Editing a minibinder against a phage integrase SAM-like domain

Our target is a phage integrase SAM-like domain-containing protein from Flavobacteriaceae.

Here is the target sequence: MEVNLAYYRKKDWRKFLEMIDDRDSMHDTWKEWHKSYLIAKRNLTSQGLVVNDFAVDLNELKKYCSNRGLKIDGKARSQFVSDIK

And here is the starting binder: DLAAIRAAFLGPSYNFLFLVRVFFRAYRDPSLYEEIQNNVFETEEEKKKFRRAFGFFLDNLQAYRALARLVRERRRAEGGEGEEEELEELLEED

Co-folded model of the target and the binder:
């Protein structure tokens, strides 16, 4: 079973934090976030999932949310990652 | 209950699936999320750590839903233990 896990590039991290509507729920630095990402990927893989590193394009995410009247929060980001294949 | 959440999240013992269930419950019930934030953790650093972990869960909700489905199917194949009903409730969408 394959799943997409939302991956944010280090170069995009500052812009990402500035654009989202739930910044308090995100790590302060890319390094902290990336550590959590690797732990999560390992845990999901150990359960038998095939985890894809889905690189999030911030411009596409912004358009996706704007077109649907959505806040750019975790729920909307998860929907974005799931809908785009 | 609340002590189990603290032990699973802050303790040395890895209990990934238990924490995933906690995250789904907190996602469905905002008052449970607030209860965890206010009553399970004593320091702001502990509360921040949980908030970040929950935020990561929300970012990847569909991946965690796929995990829950896989776990449910695995348990059905192993003899249908009573946890199936709990997983069904957690997987329900609004």
């Amino acid at each position: 079973m394959e799943v997409n896990l939302a991956y944010y590039r280090k170069k995009d991290w500052r812009k990402f934090l500035e654009m989202i509507d739930d910044r308090d729920s995100m790590h302060d630095t890319w390094k902290e976030w990336h550590k959590s990402y690797l732990i999560a990927k390992r845990n999901l893989t150990s359960q038998g999932l095939v985890v894809n590193d889905f690189a999030v394009d911030l411009n596409e995410l912004k358009k996706y949310c704007s077109n649907r009247g959505l806040k750019i929060d975790g729920k909307a980001r998860s929907q974005f990652v799931s809908d785009i294949k | 209950d609340l002590a189990a959440i603290r032990a699973a999240f802050l303790g040395p013992s890895y209990n990934f699936l238990f924490l995933v269930r906690v995250f789904f419950r907190a996602y469905r019930d905002p008052s449970l999320y607030e209860e965890i934030q206010n009553n399970v953790f004593e320091t702001e650093e502990e509360k921040k750590k949980f908030r970040r972990a929950f935020g990561f869960f929300l970012d990847n909700l569909q991946a965690y839903r796929a995990l829950a489905r896989l776990v449910r199917e695995r348990r059905r194949a192993e003899g249908g233990e009573g946890e199936e009903e709990e997983l069904e409730e957690l997987l329900e969408e609004d």

Every structure and outcome we discuss comes from computation, and none has been measured experimentally.

Our first mutant changes the binder's lysine 48 to valine, asparagine 60 to histidine and leucine 70 to arginine. Predicted affinity is essentially unchanged. His60 preserves asparagine's contact with target Leu5 and its hydrogen bond to the Ala6 backbone. Arg70 trades contacts with target Gly48 and Leu49 for a hydrogen bond to the Gln47 backbone, while position 48 has no stable partner either way. The starting design remains the current lead.

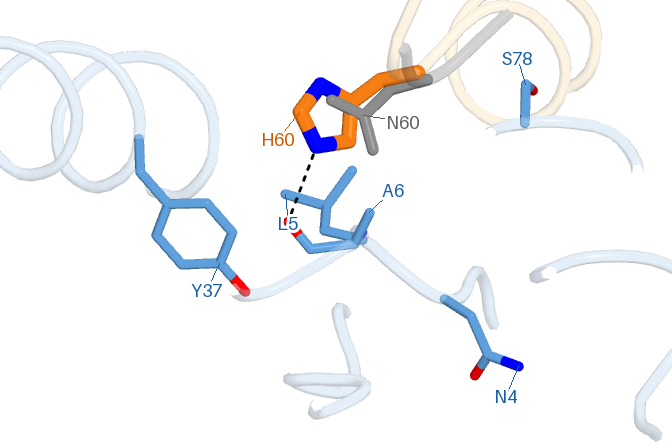
Asparagine 60 to histidine, with the old side chain gray, the new one orange, and target residues including Leu5 and Ala6 blue. Only one of the repeated predictions is pictured each time, with dashes for its possible hydrogen bonds; only those that persist from model to model count as bonds in the text.

Next come glycine 55 to glutamine, tyrosine 64 to methionine and arginine 74 to histidine. The predicted effect is neutral, so we keep none of them. Gln55 rests against target Ser25, but Met64 loses target Leu44, and His74 gives up the hydrogen bonds to target Gln47. Gains and losses may cancel.

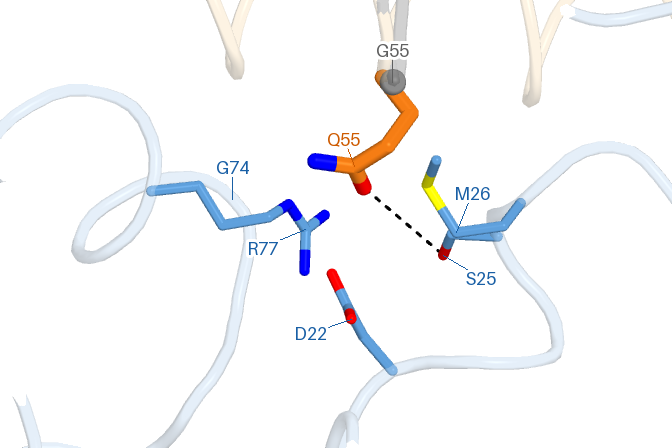
Glycine 55 to glutamine, near target Asp22, Ser25 and Met26.

Now take aspartate 59 to leucine with alanine 63 to phenylalanine. This pair is expected to reduce affinity sharply and is discarded. Asp59 forms a salt bridge with target Arg77, and Ala63 sits against target Val3. The mutant cannot be placed reliably on the target, so we can only suspect the lost charge, the added bulk, or both.

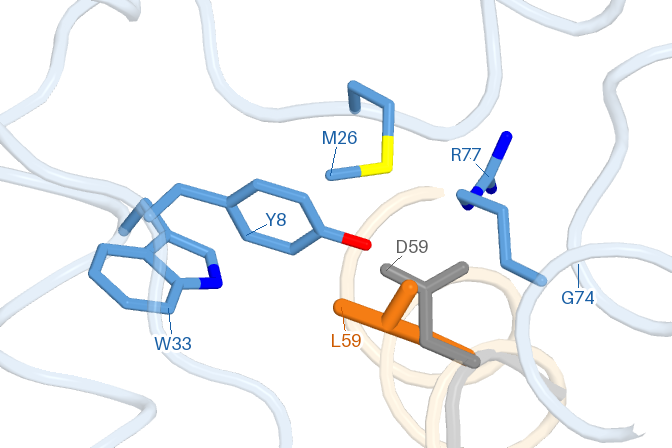
Aspartate 59 to leucine, near target Tyr8 and Arg77.

What about asparagine 60 to histidine alone? It ties with the current lead in silico and is set aside. Histidine adds contact with target Ala6, but both side chains can donate the backbone hydrogen bond there, which may make them interchangeable.

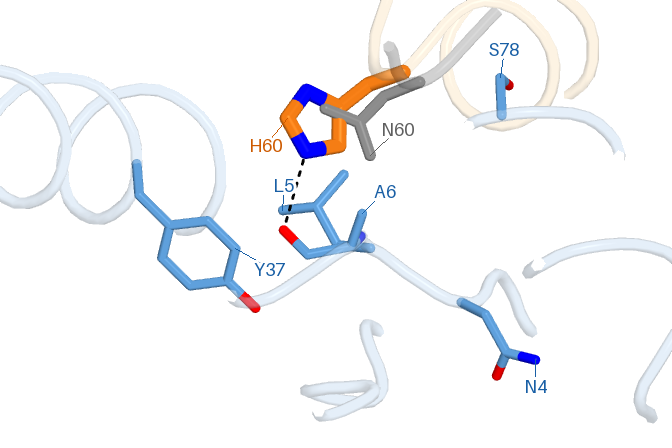
Asparagine 60 to histidine, beside target Leu5 and Ala6.

With arginine 52 to tyrosine and alanine 66 to tyrosine, predicted affinity holds steady, and the current lead stands. Tyr52 reaches target Ser25 but replaces the salt bridge to Asp28 with a hydrogen bond. Tyr66 makes fuller contact with target Met1 and Val3, without evident net benefit.

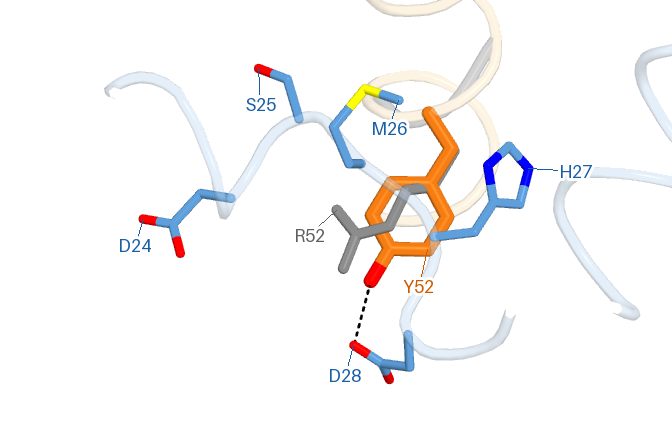
Arginine 52 to tyrosine, along target Asp24 through Asp28.

Changing arginine 52 to histidine is expected to enhance affinity, and this mutant becomes the current lead. His52 gives up the salt bridge to target Asp28, yet retains the hydrogen bond to the Met26 backbone, adds one to the Asp24 backbone and meets Ser25. A compact polar ring seems to suit this stretch of exposed backbone. Nearby, binder Phe56 gains target Trp33 and Ser36, and binder Asp59 bonds to target Tyr8, though these contacts also appear in neutral mutants.

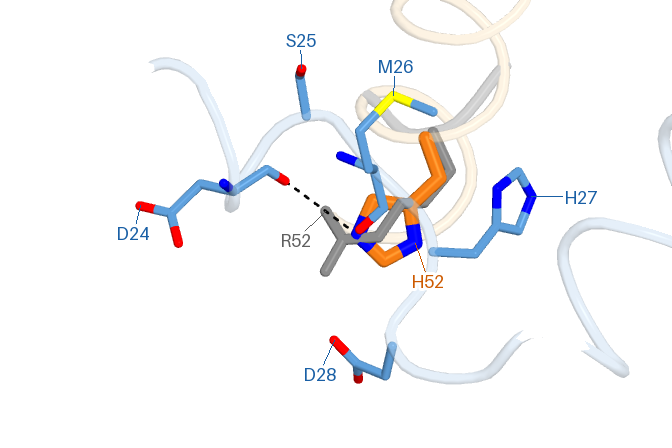
Arginine 52 to histidine, with target Asp24, Ser25, Met26 and His27.

On that background we have alanine 3 to arginine and glutamine 62 to histidine. The predicted effect is positive, and both edits carry forward. Binder position 3 makes no lasting contact before or after. His62 adds hydrogen bonds to the target's Asn4 backbone and to Ser78, and lies against Ser78, Val81 and Ser82. Bridging these two target segments is the likelier explanation, although the edits are not separated here.

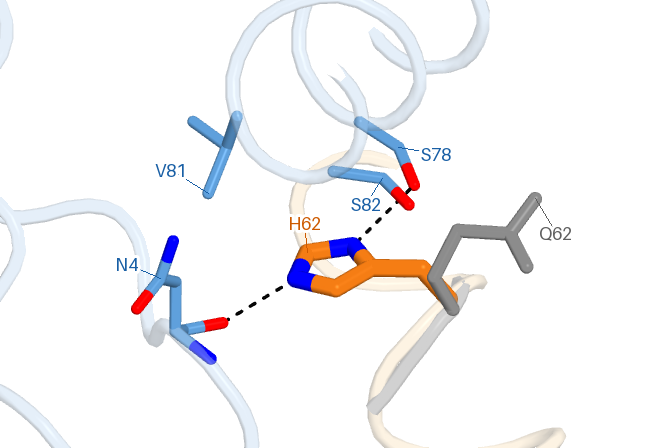
Glutamine 62 to histidine, among target Asn4, Ser78, Val81 and Ser82.

The next mutant combines histidine 52 to serine, histidine 62 to leucine and leucine 70 to tyrosine. It underperforms badly in silico and is dropped. Little Ser52 keeps only target His27, losing the backbone hydrogen bonds. Leucine's side chain cannot form hydrogen bonds, and position 62 lets go of target Asn4 and Val81. Tyr70 picks up target Met1, but the losses probably outweigh that.

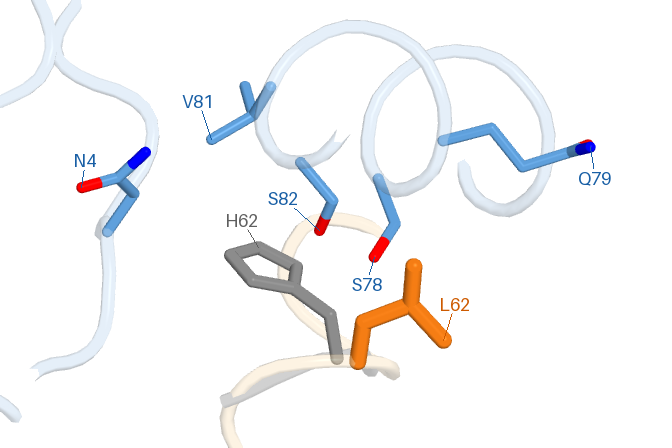
Histidine 62 to leucine, near target Asn4, Ser78 and Val81.

For leucine 58 to arginine with aspartate 59 to proline, the predicted effect is negative, so neither stays. Position 58 only grazes the target either way. Pro59 forfeits the salt bridge to target Arg77 and the hydrogen bond to Tyr8. Proline may also distort the binder's fourth helix, which carries most of the interface: His52 and Leu61 on that helix lose hydrogen bonds to target Asp24 and Ser78, respectively.

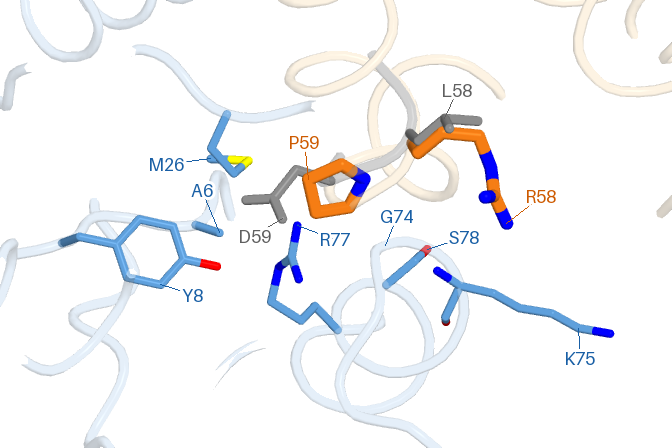
Aspartate 59 to proline and leucine 58 to arginine, near target Tyr8, Gly74 and Arg77.

Then come leucine 10 to alanine, asparagine 60 to histidine and histidine 62 to glutamine. Together they are expected to reduce affinity, and we keep the current lead. Position 10 has no stable target partner, and His60 is neutral in the starting design. Suspicion therefore falls on Gln62, which lacks histidine's links to target Asn4 and Val81.

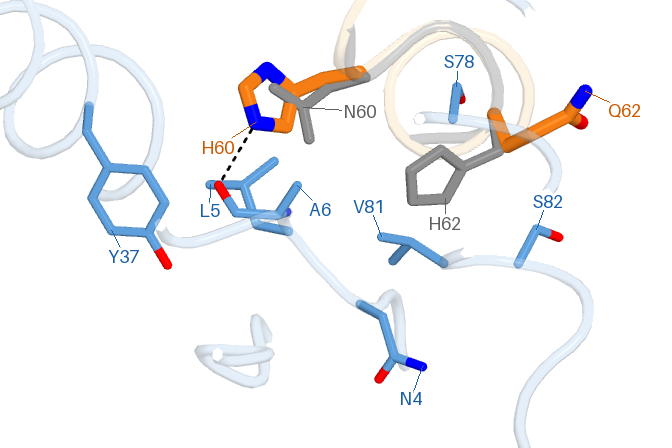
Histidine 62 to glutamine and asparagine 60 to histidine, with target Asn4, Ala6 and Ser78.

Phenylalanine 18 to leucine, in the binder's second helix, leaves predicted affinity about where it is. Neither side chain holds a contact with the target, and the edit is not retained.

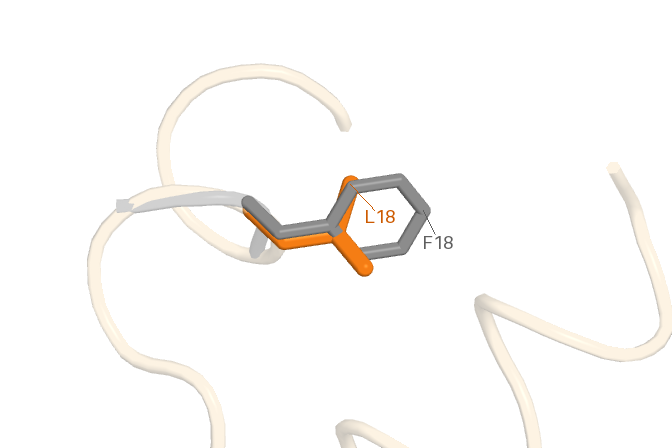
Phenylalanine 18 to leucine, with no target residue close enough to draw.

Glutamine 37 to methionine, in the third helix, also makes no clear difference in silico. This position likewise stays off the target, so we move on without the edit.

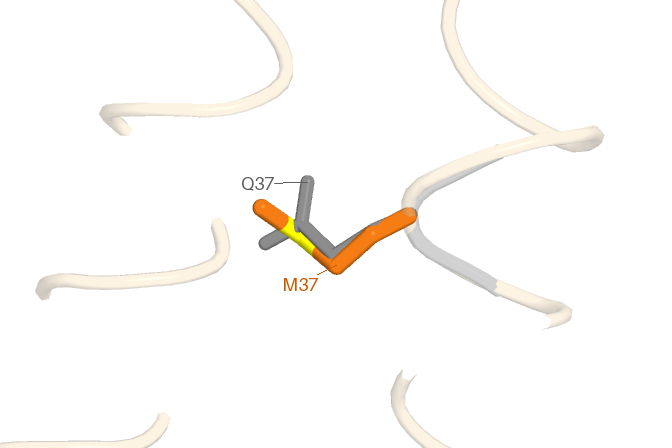
Glutamine 37 to methionine, with no target residue nearby.

Consider tyrosine 64 to phenylalanine with glutamate 88 to alanine. The predicted effect is neutral, and the current lead stays. Phe64 still leans on target Leu44, suggesting that the hydroxyl is dispensable. Position 88, in the fifth helix, does not engage the target.

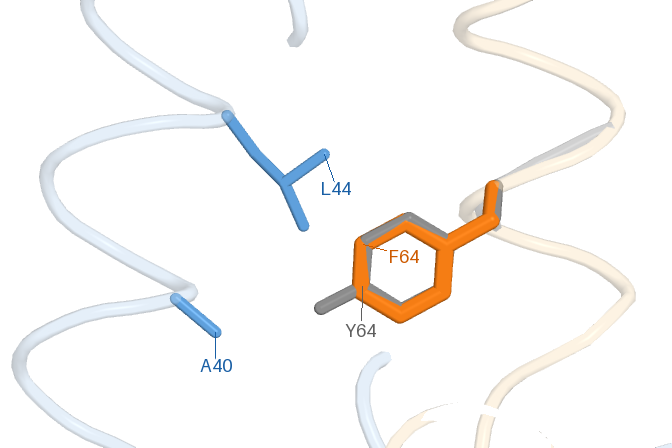
Tyrosine 64 to phenylalanine, beside target Ala40 and Leu44.

Now we have histidine 52 to arginine, alanine 63 to valine and alanine 66 to leucine. This mutant matches the current lead in silico without replacing it. Arg52 exchanges backbone hydrogen bonds for the salt bridge to target Asp28. Val63 extends to target Leu5 and Leu44, and Leu66 settles against target Met1 and Val3. That extra hydrophobic contact may offset losing histidine.

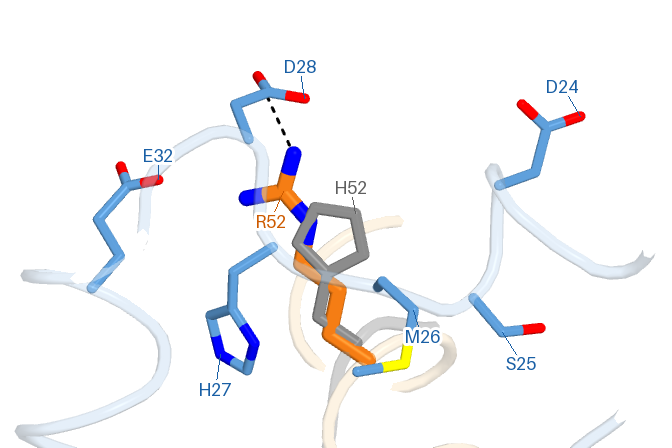
Histidine 52 to arginine, near target Asp24, Met26 and Asp28.

Tyrosine 64 to leucine underperforms in silico and is rejected. Leu64 hardly reaches target Leu44, and binder Phe16 and Leu17 both lose target Gln47. An aromatic ring may support this patch better. Still, the earlier Met64 mutant loses Leu44 with no net penalty, albeit alongside other edits, so that contact may not be the whole explanation.

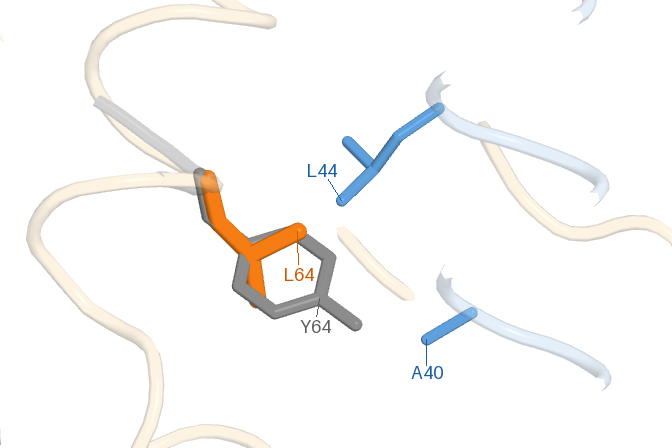
Tyrosine 64 to leucine, beside target Ala40 and Leu44.

Next are alanine 66 to threonine, valine 71 to glutamate and glutamate 84 to alanine. They are expected to enhance affinity, and all three join the current lead. Thr66 fits against target Met1 and Val3, which alanine merely brushes. Position 71 still only skims target Gln47, position 84 has no stable partner, and binder Leu70 loses target Gly48 and Leu49. Threonine is a plausible contributor, but Tyr66 and Leu66 reach the same residues in neutral mutants, so the contacts do not fully explain the gain.

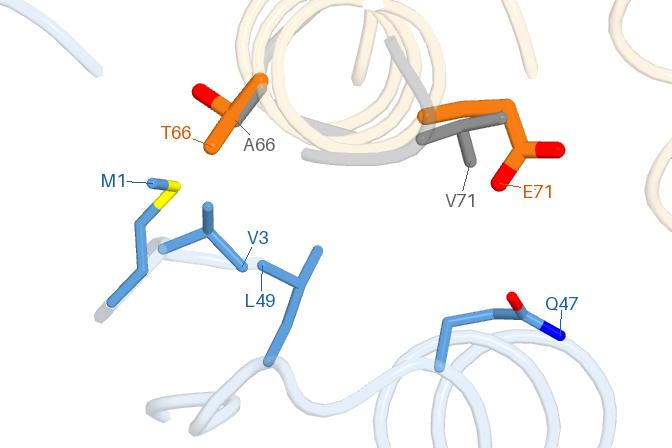
Alanine 66 to threonine and valine 71 to glutamate, with target Met1, Val3, Gln47 and Leu49.

For lysine 48 to arginine, the predicted effect is negligible, and lysine stays. In the current lead, Lys48 already pairs with target Asp28. Arginine adds a salt bridge to target Glu32, perhaps worth little because water competes for such charges.

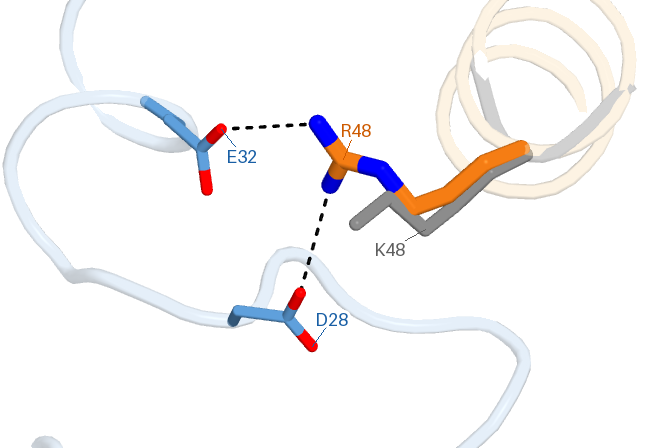
Lysine 48 to arginine, near target Asp28 and Glu32.

Our best design therefore carries Arg3, His52, His62, Thr66, Glu71 and Ala84, and it far outperforms the starting binder in silico.

Here is its sequence: DLRAIRAAFLGPSYNFLFLVRVFFRAYRDPSLYEEIQNNVFETEEEKKKFRHAFGFFLDNLHAYRTLARLERERRRAEGGEGEAEELEELLEED

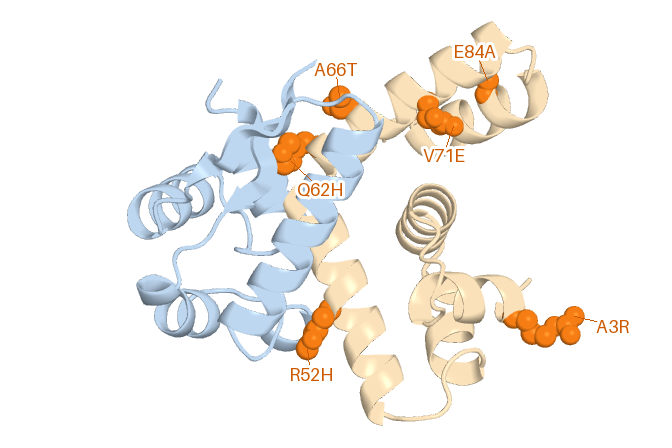
The final complex, with the target pale blue, the binder pale orange and side chains that differ from the start as orange spheres.

So what does this target want? The predictions favor a binder helix with well-placed polar groups: histidine at 52 to bond with the target backbone at Asp24 and Met26, histidine at 62 to link target Asn4 and Ser78, and aspartate at 59 facing target Arg77 and Tyr8. Position 60 accepts asparagine or histidine, and position 48 lysine or arginine.

Around these, the modelled interface keeps binder Phe56 against target Trp33 and Tyr37, with binder Phe16, Leu67 and an aromatic ring at 64 covering target Leu44. Threonine at 66 may help beside target Met1 and Val3. The predictions argue against leucine at 64 and, from combined edits, against replacing Asp59 with leucine or proline or giving up the side-chain hydrogen bonds at 52 and 62 together.